Replacements in a minibinder against Spermatogenesis-associated protein 4

The target was Spermatogenesis-associated protein 4 from Cnidaria.

Target sequence: MAHVLPREVLKWLQSLELSYPIHNSKRDFSNGYLIAEIFSWYYPQEIQIHMFQNGKSIESKISNWSLLQKLFNRLAFNIPKEEIDATIHCKSGAAVLLLQRIYMTLTQRSVPAFVESDIDF

Starting binder sequence: MLTPEEKARRRARLEARYAALFRELRALARAMGYPPTPAAVTKIIVAPANPDSGELAEEFRRLRNNPHLREFERVKQRVLRVRRALRALDR

Structure prediction before any mutation:
Amino acid sequence: MAHVLPREVLKWLQSLELSYPIHNSKRDFSNGYLIAEIFSWYYPQEIQIHMFQNGKSIESKISNWSLLQKLFNRLAFNIPKEEIDATIHCKSGAAVLLLQRIYMTLTQRSVPAFVESDIDF
Amino acid sequence: MLTPEEKARRRARLEARYAALFRELRALARAMGYPPTPAAVTKIIVAPANPDSGELAEEFRRLRNNPHLREFERVKQRVLRVRRALRALDR
């Protein structure tokens, strides 16, 4: 079974009233759009959500993630490049791990089941 | 239908409305006893998803009884409508 979002993270995502439903986290987060939408609530003056596209094309992914990486640099968010790359490529468990890291950083909450381990993507 | 110039004018108006609505949310957060920051606004938005016990559960109970919460929810819904309109311009 692929990784499943912790209940706390899923409830948090649902409370943010994201524009698109989450049916398959590894596919739904691969283009970066929903991640940009999450950050648009926390940093509304740092990100313009209309600059992002919820598309599946490689051009959409490249554009979205380029904007996100600039944002992460401005905010000093140290998200491992390996996790970003794995998320872009829809690797099993990558989006779940990335979302748990984002959740803990933005909410200042813990995820009891979170384990920072060697990840072979 | 819309020319690029017409889209740009409508986008600018929607972005101005979005900024104004978010300022209202920050002012409501202040009225509710929080700092007037985007982080505090988002904390209020996500509060219903808090666990059943502990410090966060107590904060949620206090928040549920706040007289400004209803207005906060109304303004939040207006923000969401503006976000949808901005997305529609880019189709």

All structures and outcomes below were predicted computationally, and none was tested by experiment.

Round 1. F22K+I45L was predicted to be strongly deleterious. In the starting design, binder F22 in helix 1 lay against target W41 and P44, and binder I45 in helix 2 also met W41. The variant could not be placed reliably on the target. Lysine put a charge where an aromatic ring had covered a nonpolar surface, probably the more disruptive change, although leucine's different branching may also have mattered. The starting design remained the incumbent.

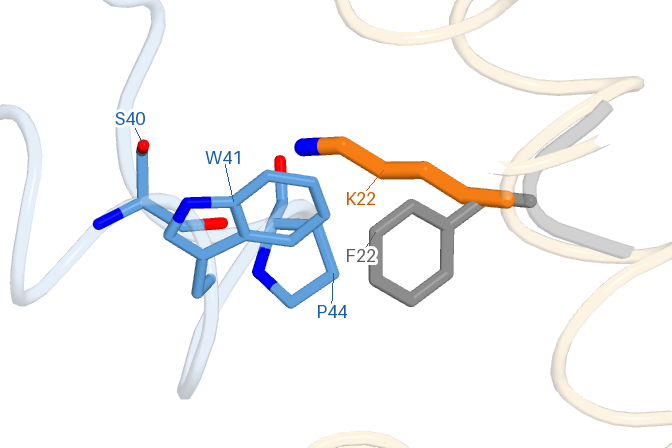
F22K near target S40, W41 and P44, overlaid on the earlier pose, with the old side chain gray, the new one orange and target residues blue, as in all close-ups. The close-ups each come from a single predicted structure, whose polar contacts are dashed; the description keeps to bonds found in a majority of the models.

Round 2. With E15R+K76E, predicted binding was much weaker. Binder E15 in helix 1 had hydrogen-bonded to target H50, and binder K76 in helix 4 had formed a salt bridge with target E17. Both charges were reversed, and no dependable binding arrangement emerged. A glutamate facing E17 would be expected to repel it, while arginine could not accept a hydrogen bond as E15 could. The pair was dropped.

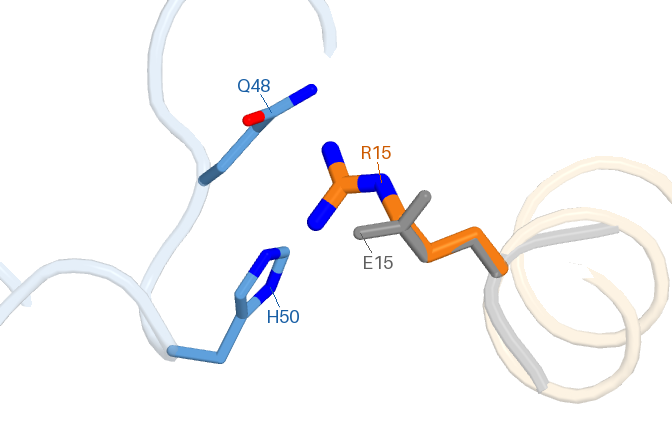
E15R beside target Q48 and H50, overlaid on the earlier pose.

Round 3. The I45F+V46M variant was predicted to bind far more weakly, and its position on the target was uncertain. These neighbors in binder helix 2 had made nonpolar contacts, I45 with target W41 and V46 with target W12, S15 and L16. The replacements kept the hydrophobic character but added bulk, which suggested crowding at a closely fitted surface. Neither was kept.

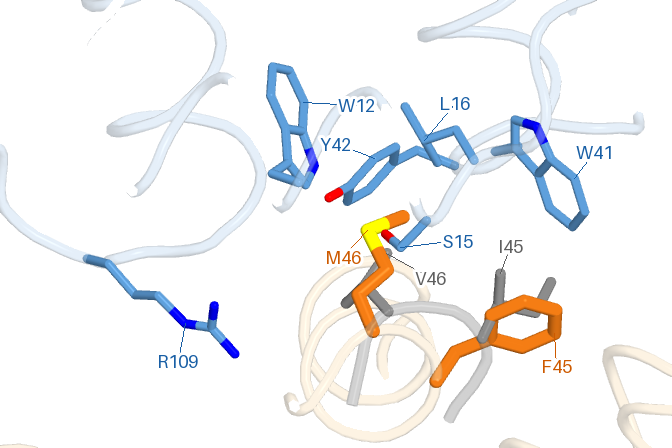
V46M and I45F among target W12, S15, L16, W41, Y42 and R109.

Round 4. P38S+T42S was predicted to be deleterious. In binder helix 2, P38 had rested on target P44, while T42 had touched target Y42 and hydrogen-bonded to the backbone of target W41. Serine preserved a hydroxyl at position 42 but lacked threonine's methyl group, and at position 38 it removed the proline ring. Lost nonpolar surface was a plausible cause, but the modelled complex was too uncertain to confirm it. The incumbent stood.

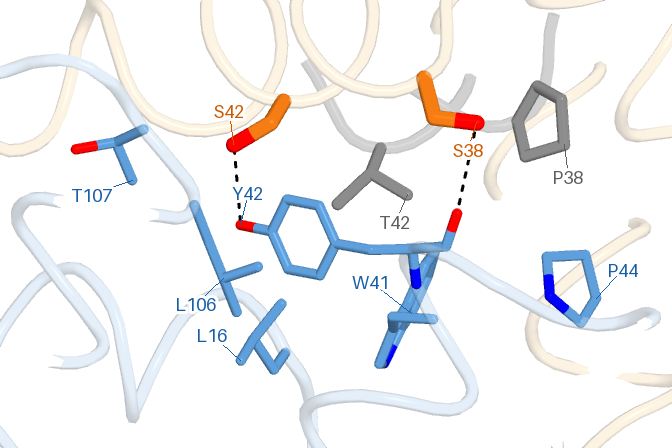
T42S and P38S with target L16, W41, Y42, P44, L106 and T107.

Round 5. Predicted binding fell sharply with A49V+K76V+R83K. Binder A49 in helix 2 had sat against target K11 and S15, where valine may have been too large. In binder helix 4, valine could not reproduce the salt bridge from K76 to target E17. Binder R83, in the same helix, had hydrogen-bonded to target S40 and lain along W41, a dual role suited to arginine's flat guanidinium group. With no trustworthy placement of the variant, the causes could not be separated, and all three replacements were discarded.

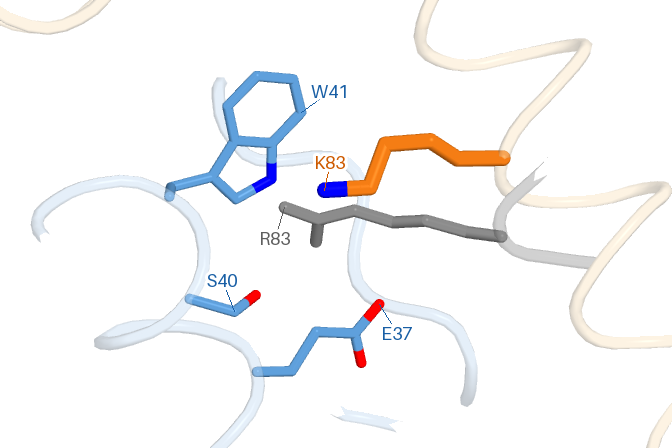
R83K beside target E37, S40 and W41.

Round 6. F22L+R83Q was also predicted to be highly deleterious. Binder F22 and R83 had both contacted target W41, from helices 1 and 4 respectively. Leucine offered less surface than phenylalanine, and glutamine was shorter than arginine and uncharged. The variant found no well-defined position, consistent with a need for broad side chains around this tryptophan. The incumbent was unchanged.

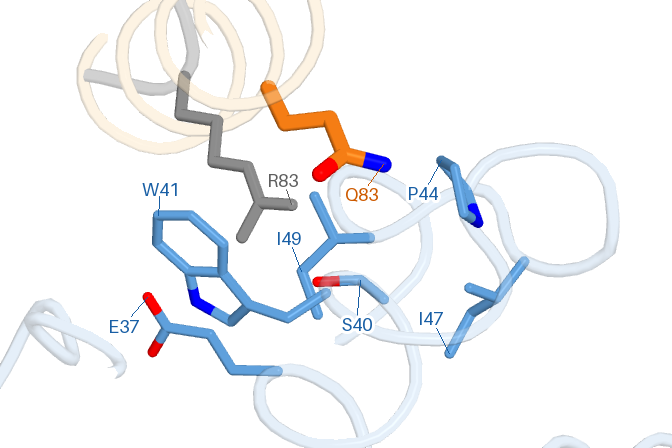
R83Q with target E37, S40, W41, P44, I47 and I49.

Round 7. For V46A+L80H, the prediction was much weaker binding, without a reliable complex. Alanine shortened the binder side chain that had met target W12, S15 and L16. Histidine brought a polar ring to binder helix 4, where L80 had lain against target E17 and W41. Taken with round 3, this suggested that valine was about the size that position 46 could use, though neither replacement there was tested alone. The pair was set aside.

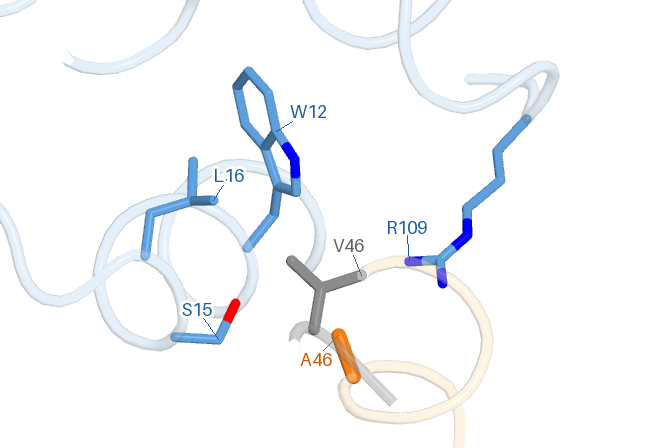
V46A near target W12, S15, L16 and R109, overlaid on the earlier pose.

Round 8. A49P+L86V was predicted to bind more weakly, and the variant's placement was unresolved. Binder L86 in helix 4 had only grazed target H50, whereas binder A49 had fitted against target K11 and S15. Proline lacks a backbone amide hydrogen and may have distorted the end of helix 2, while valine is less favorable than leucine in a helix. Neither replacement was carried forward.

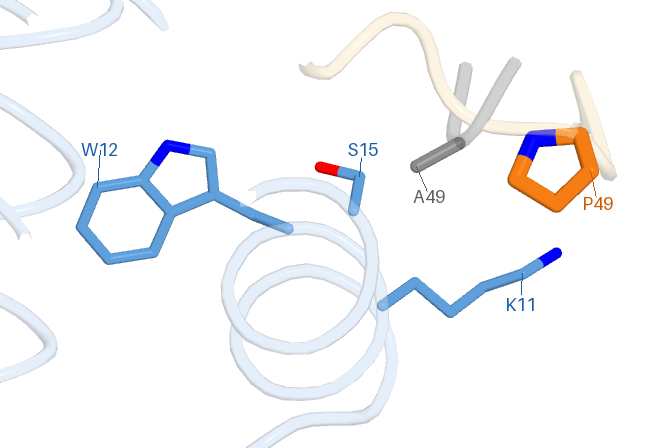
A49P near target K11, W12 and S15, overlaid on the earlier pose.

Round 9. E15K+R26H+L80E gave a large predicted loss of binding. In binder helix 1, E15 had hydrogen-bonded to target H50, while R26 had made only marginal contact with target Q45. Glutamate at binder position 80 put a negative charge where leucine had met the acidic target E17 and the aromatic W41. This seemed a likely liability, and agreed with round 7 in favoring a nonpolar residue there, but no credible bound structure was available to check it. The starting design stayed the incumbent.

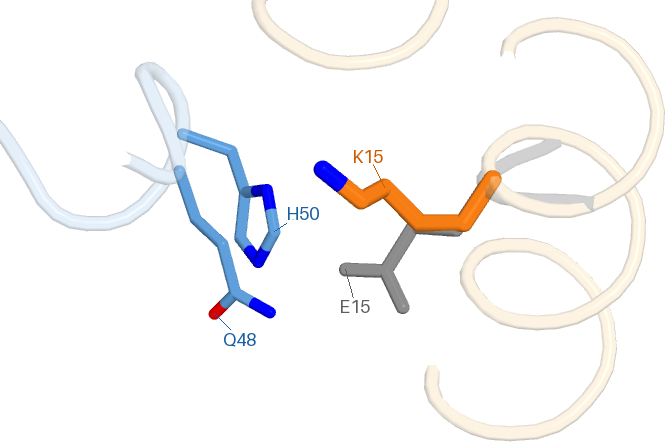
E15K beside target Q48 and H50, overlaid on the earlier pose.

Round 10. T42V+L56D+R70E was predicted to be beneficial. Valine at binder position 42 gave up threonine's hydrogen bond to the target backbone and instead nestled against both target W41 and Y42. Together with round 4, this suggested that a compact branched shape mattered more than the hydroxyl. In binder helix 3, L56 had merely leaned on target R109, whereas D56 formed a salt bridge with that loop residue. Binder position 70 in helix 4 made no persistent contact before or after, and binder N50 newly met target K11. The gain could not be assigned to one replacement, and all three entered the new incumbent.

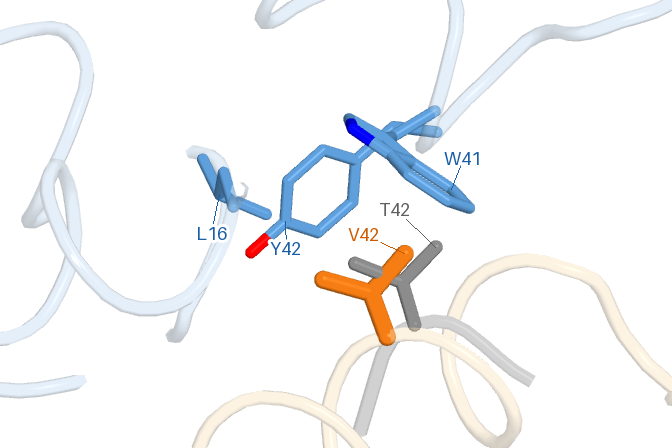
T42V with target L16, W41 and Y42.

Round 11. On this background, I45Y+R83K was predicted to bind much more weakly. In the incumbent, binder R83 formed a salt bridge with target E37, hydrogen-bonded to the E37 backbone and to S40, and lay on W41. Lysine kept the charge but was probably unable to span this network. Tyrosine at binder position 45, like phenylalanine earlier, may have crowded target W41. The variant had no dependable placement and was dropped.

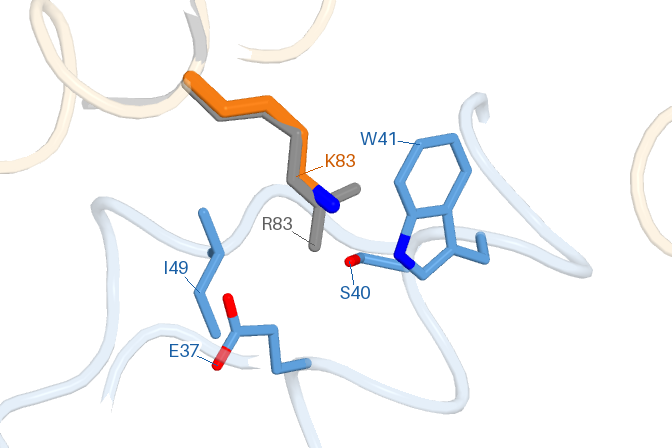
R83K near target E37, S40, W41 and I49, overlaid on the earlier pose.

Round 12. Predicted binding was weaker with E55G+L86I. Binder E55 in helix 3 had joined D56 in pairing with target R109, and glycine removed that salt bridge and may have loosened the helix. Binder position 86 had no lasting target contact as either leucine or isoleucine. The lost charge pair was therefore the more direct explanation, and the incumbent was retained.

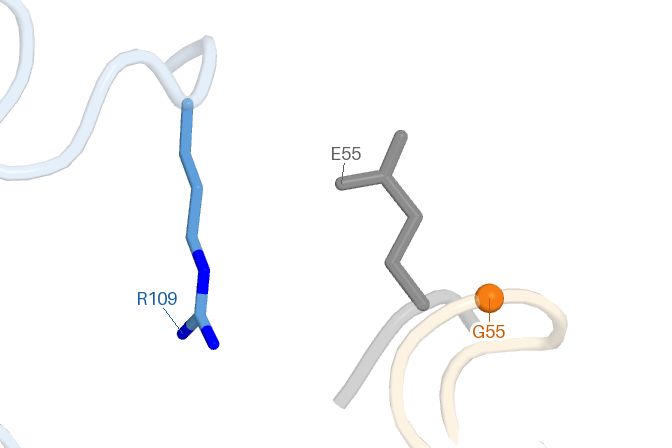
E55G beside target R109.

Round 13. R11M+Q77H+R83L was predicted to be deleterious. In binder helix 1, M11 touched target H50 as R11 had, and in helix 4, H77 only brushed target E17, as Q77 had. The main difference was at binder position 83, where leucine lost the contacts with target E37, S40 and W41 and made only glancing contact with target I49. Binder Y18 gained a hydrogen bond to the target S40 backbone and a contact with P44, apparently too little to compensate. The replacements were not kept.

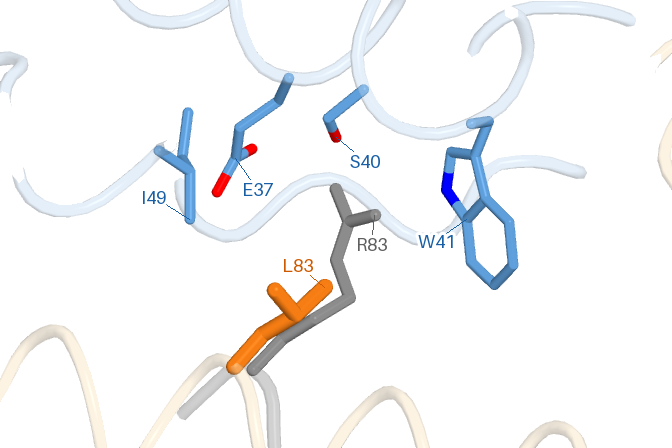
R83L with target E37, S40, W41 and I49.

Round 14. V42I+I45M+D56L was predicted to weaken binding greatly. Binder I42 still met target W41 and Y42, and binder M45 still met W41, but restoring L56 traded the salt bridge with target R109 for simple contact. Elsewhere, binder E15 lost its hydrogen bond to target H50, F22 lost target W41, and P38 lost target P44. New contacts joined binder Y18 to target P44 and binder A19 to target Q45, and binder D52 paired with target K11. The pattern suggested that the altered helix 2 side chains had shifted the binder, though the lost charge may have contributed. The incumbent held.

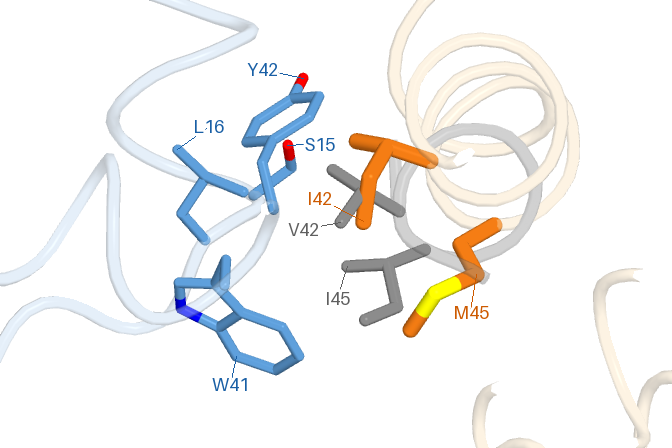
V42I and I45M with target S15, L16, W41 and Y42.

Round 15. P38N+S53D was predicted to bind much more tightly. Binder P38 had touched target Y42 and P44, and asparagine kept the Y42 contact while adding a hydrogen bond to its backbone, which proline could not donate. The amide may also have offered a reach that serine lacked in round 4. In the binder loop after helix 2, S53 had made no sustained contact, whereas D53 formed salt bridges with target R7 and K11. Binder Y18 took up contact with target P44 as F22 lost it. The hydrogen bond from binder E15 to target H50 also disappeared, so it seemed dispensable here. Both replacements plausibly helped, and the variant became the incumbent.

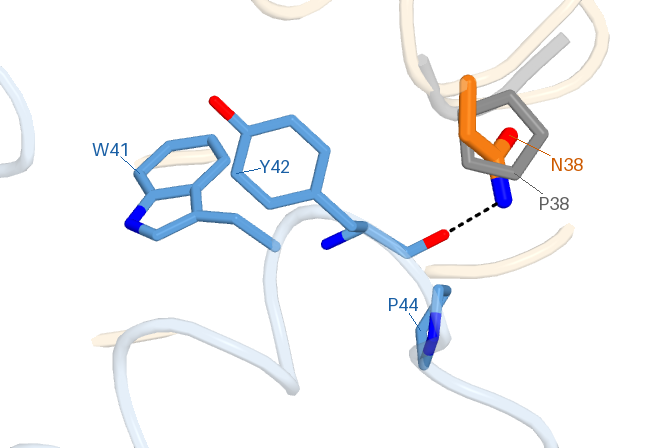
P38N with target W41, Y42 and P44.

Round 16. With M1G+K43A+F60Y, predicted binding was far weaker. Binder position 1 at the N terminus, position 43 in helix 2 and position 60 in helix 3 had no stable target contact before or after. The contacts thus did not explain the result, and an effect on the binder's own fold was only a possibility. The incumbent was kept.

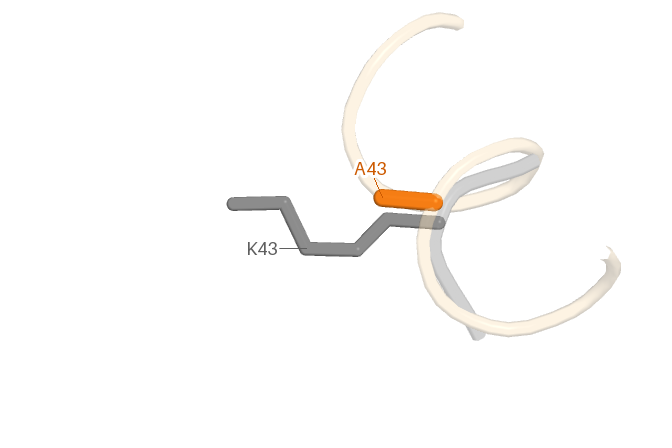
K43A, with no target residue near enough to be drawn.

The best design overall was that of round 15, carrying P38N+T42V+S53D+L56D+R70E. It was predicted to bind much more tightly than the starting design, with a confidently modelled interface.

Final binder sequence: MLTPEEKARRRARLEARYAALFRELRALARAMGYPPTNAAVVKIIVAPANPDDGEDAEEFRRLRNNPHLEEFERVKQRVLRVRRALRALDR

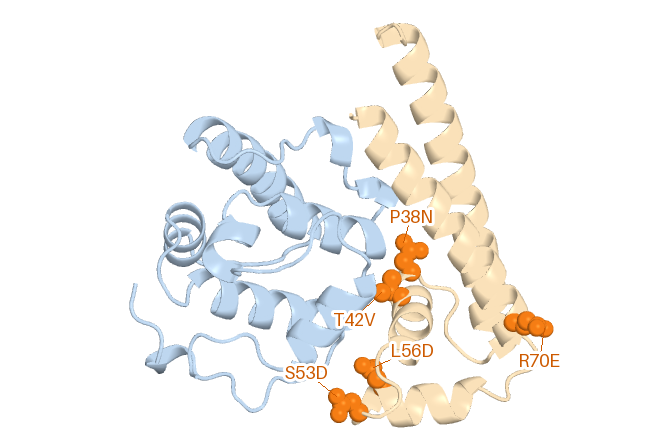
The final complex, with the target pale blue, the binder pale orange and side chains that differ from the start as orange spheres.

The predictions favored a close nonpolar fit around target W41, supplied by binder F22, V42, I45, V79 and L80, with small V46 and A49 against target S15. They favored arginine at binder position 83, reaching target S40 and W41, and a hydrogen-bond donor such as N38 for the target Y42 backbone. Around this center they favored complementary charges: binder D53 for target R7 and K11, binder E55 and D56 for target R109, and a basic residue for target E17, which was binder R84 in the final model.

Since replacements were always combined, the lessons for single positions remained inferences. The predictions disfavored variants that enlarged binder positions 42, 45, 46 or 49, shrank 42 or 46, put polar residues at 22 or 80, replaced R83 even with lysine, or removed the acids facing target R109. They also argued against assuming that binder positions away from the interface could be changed freely.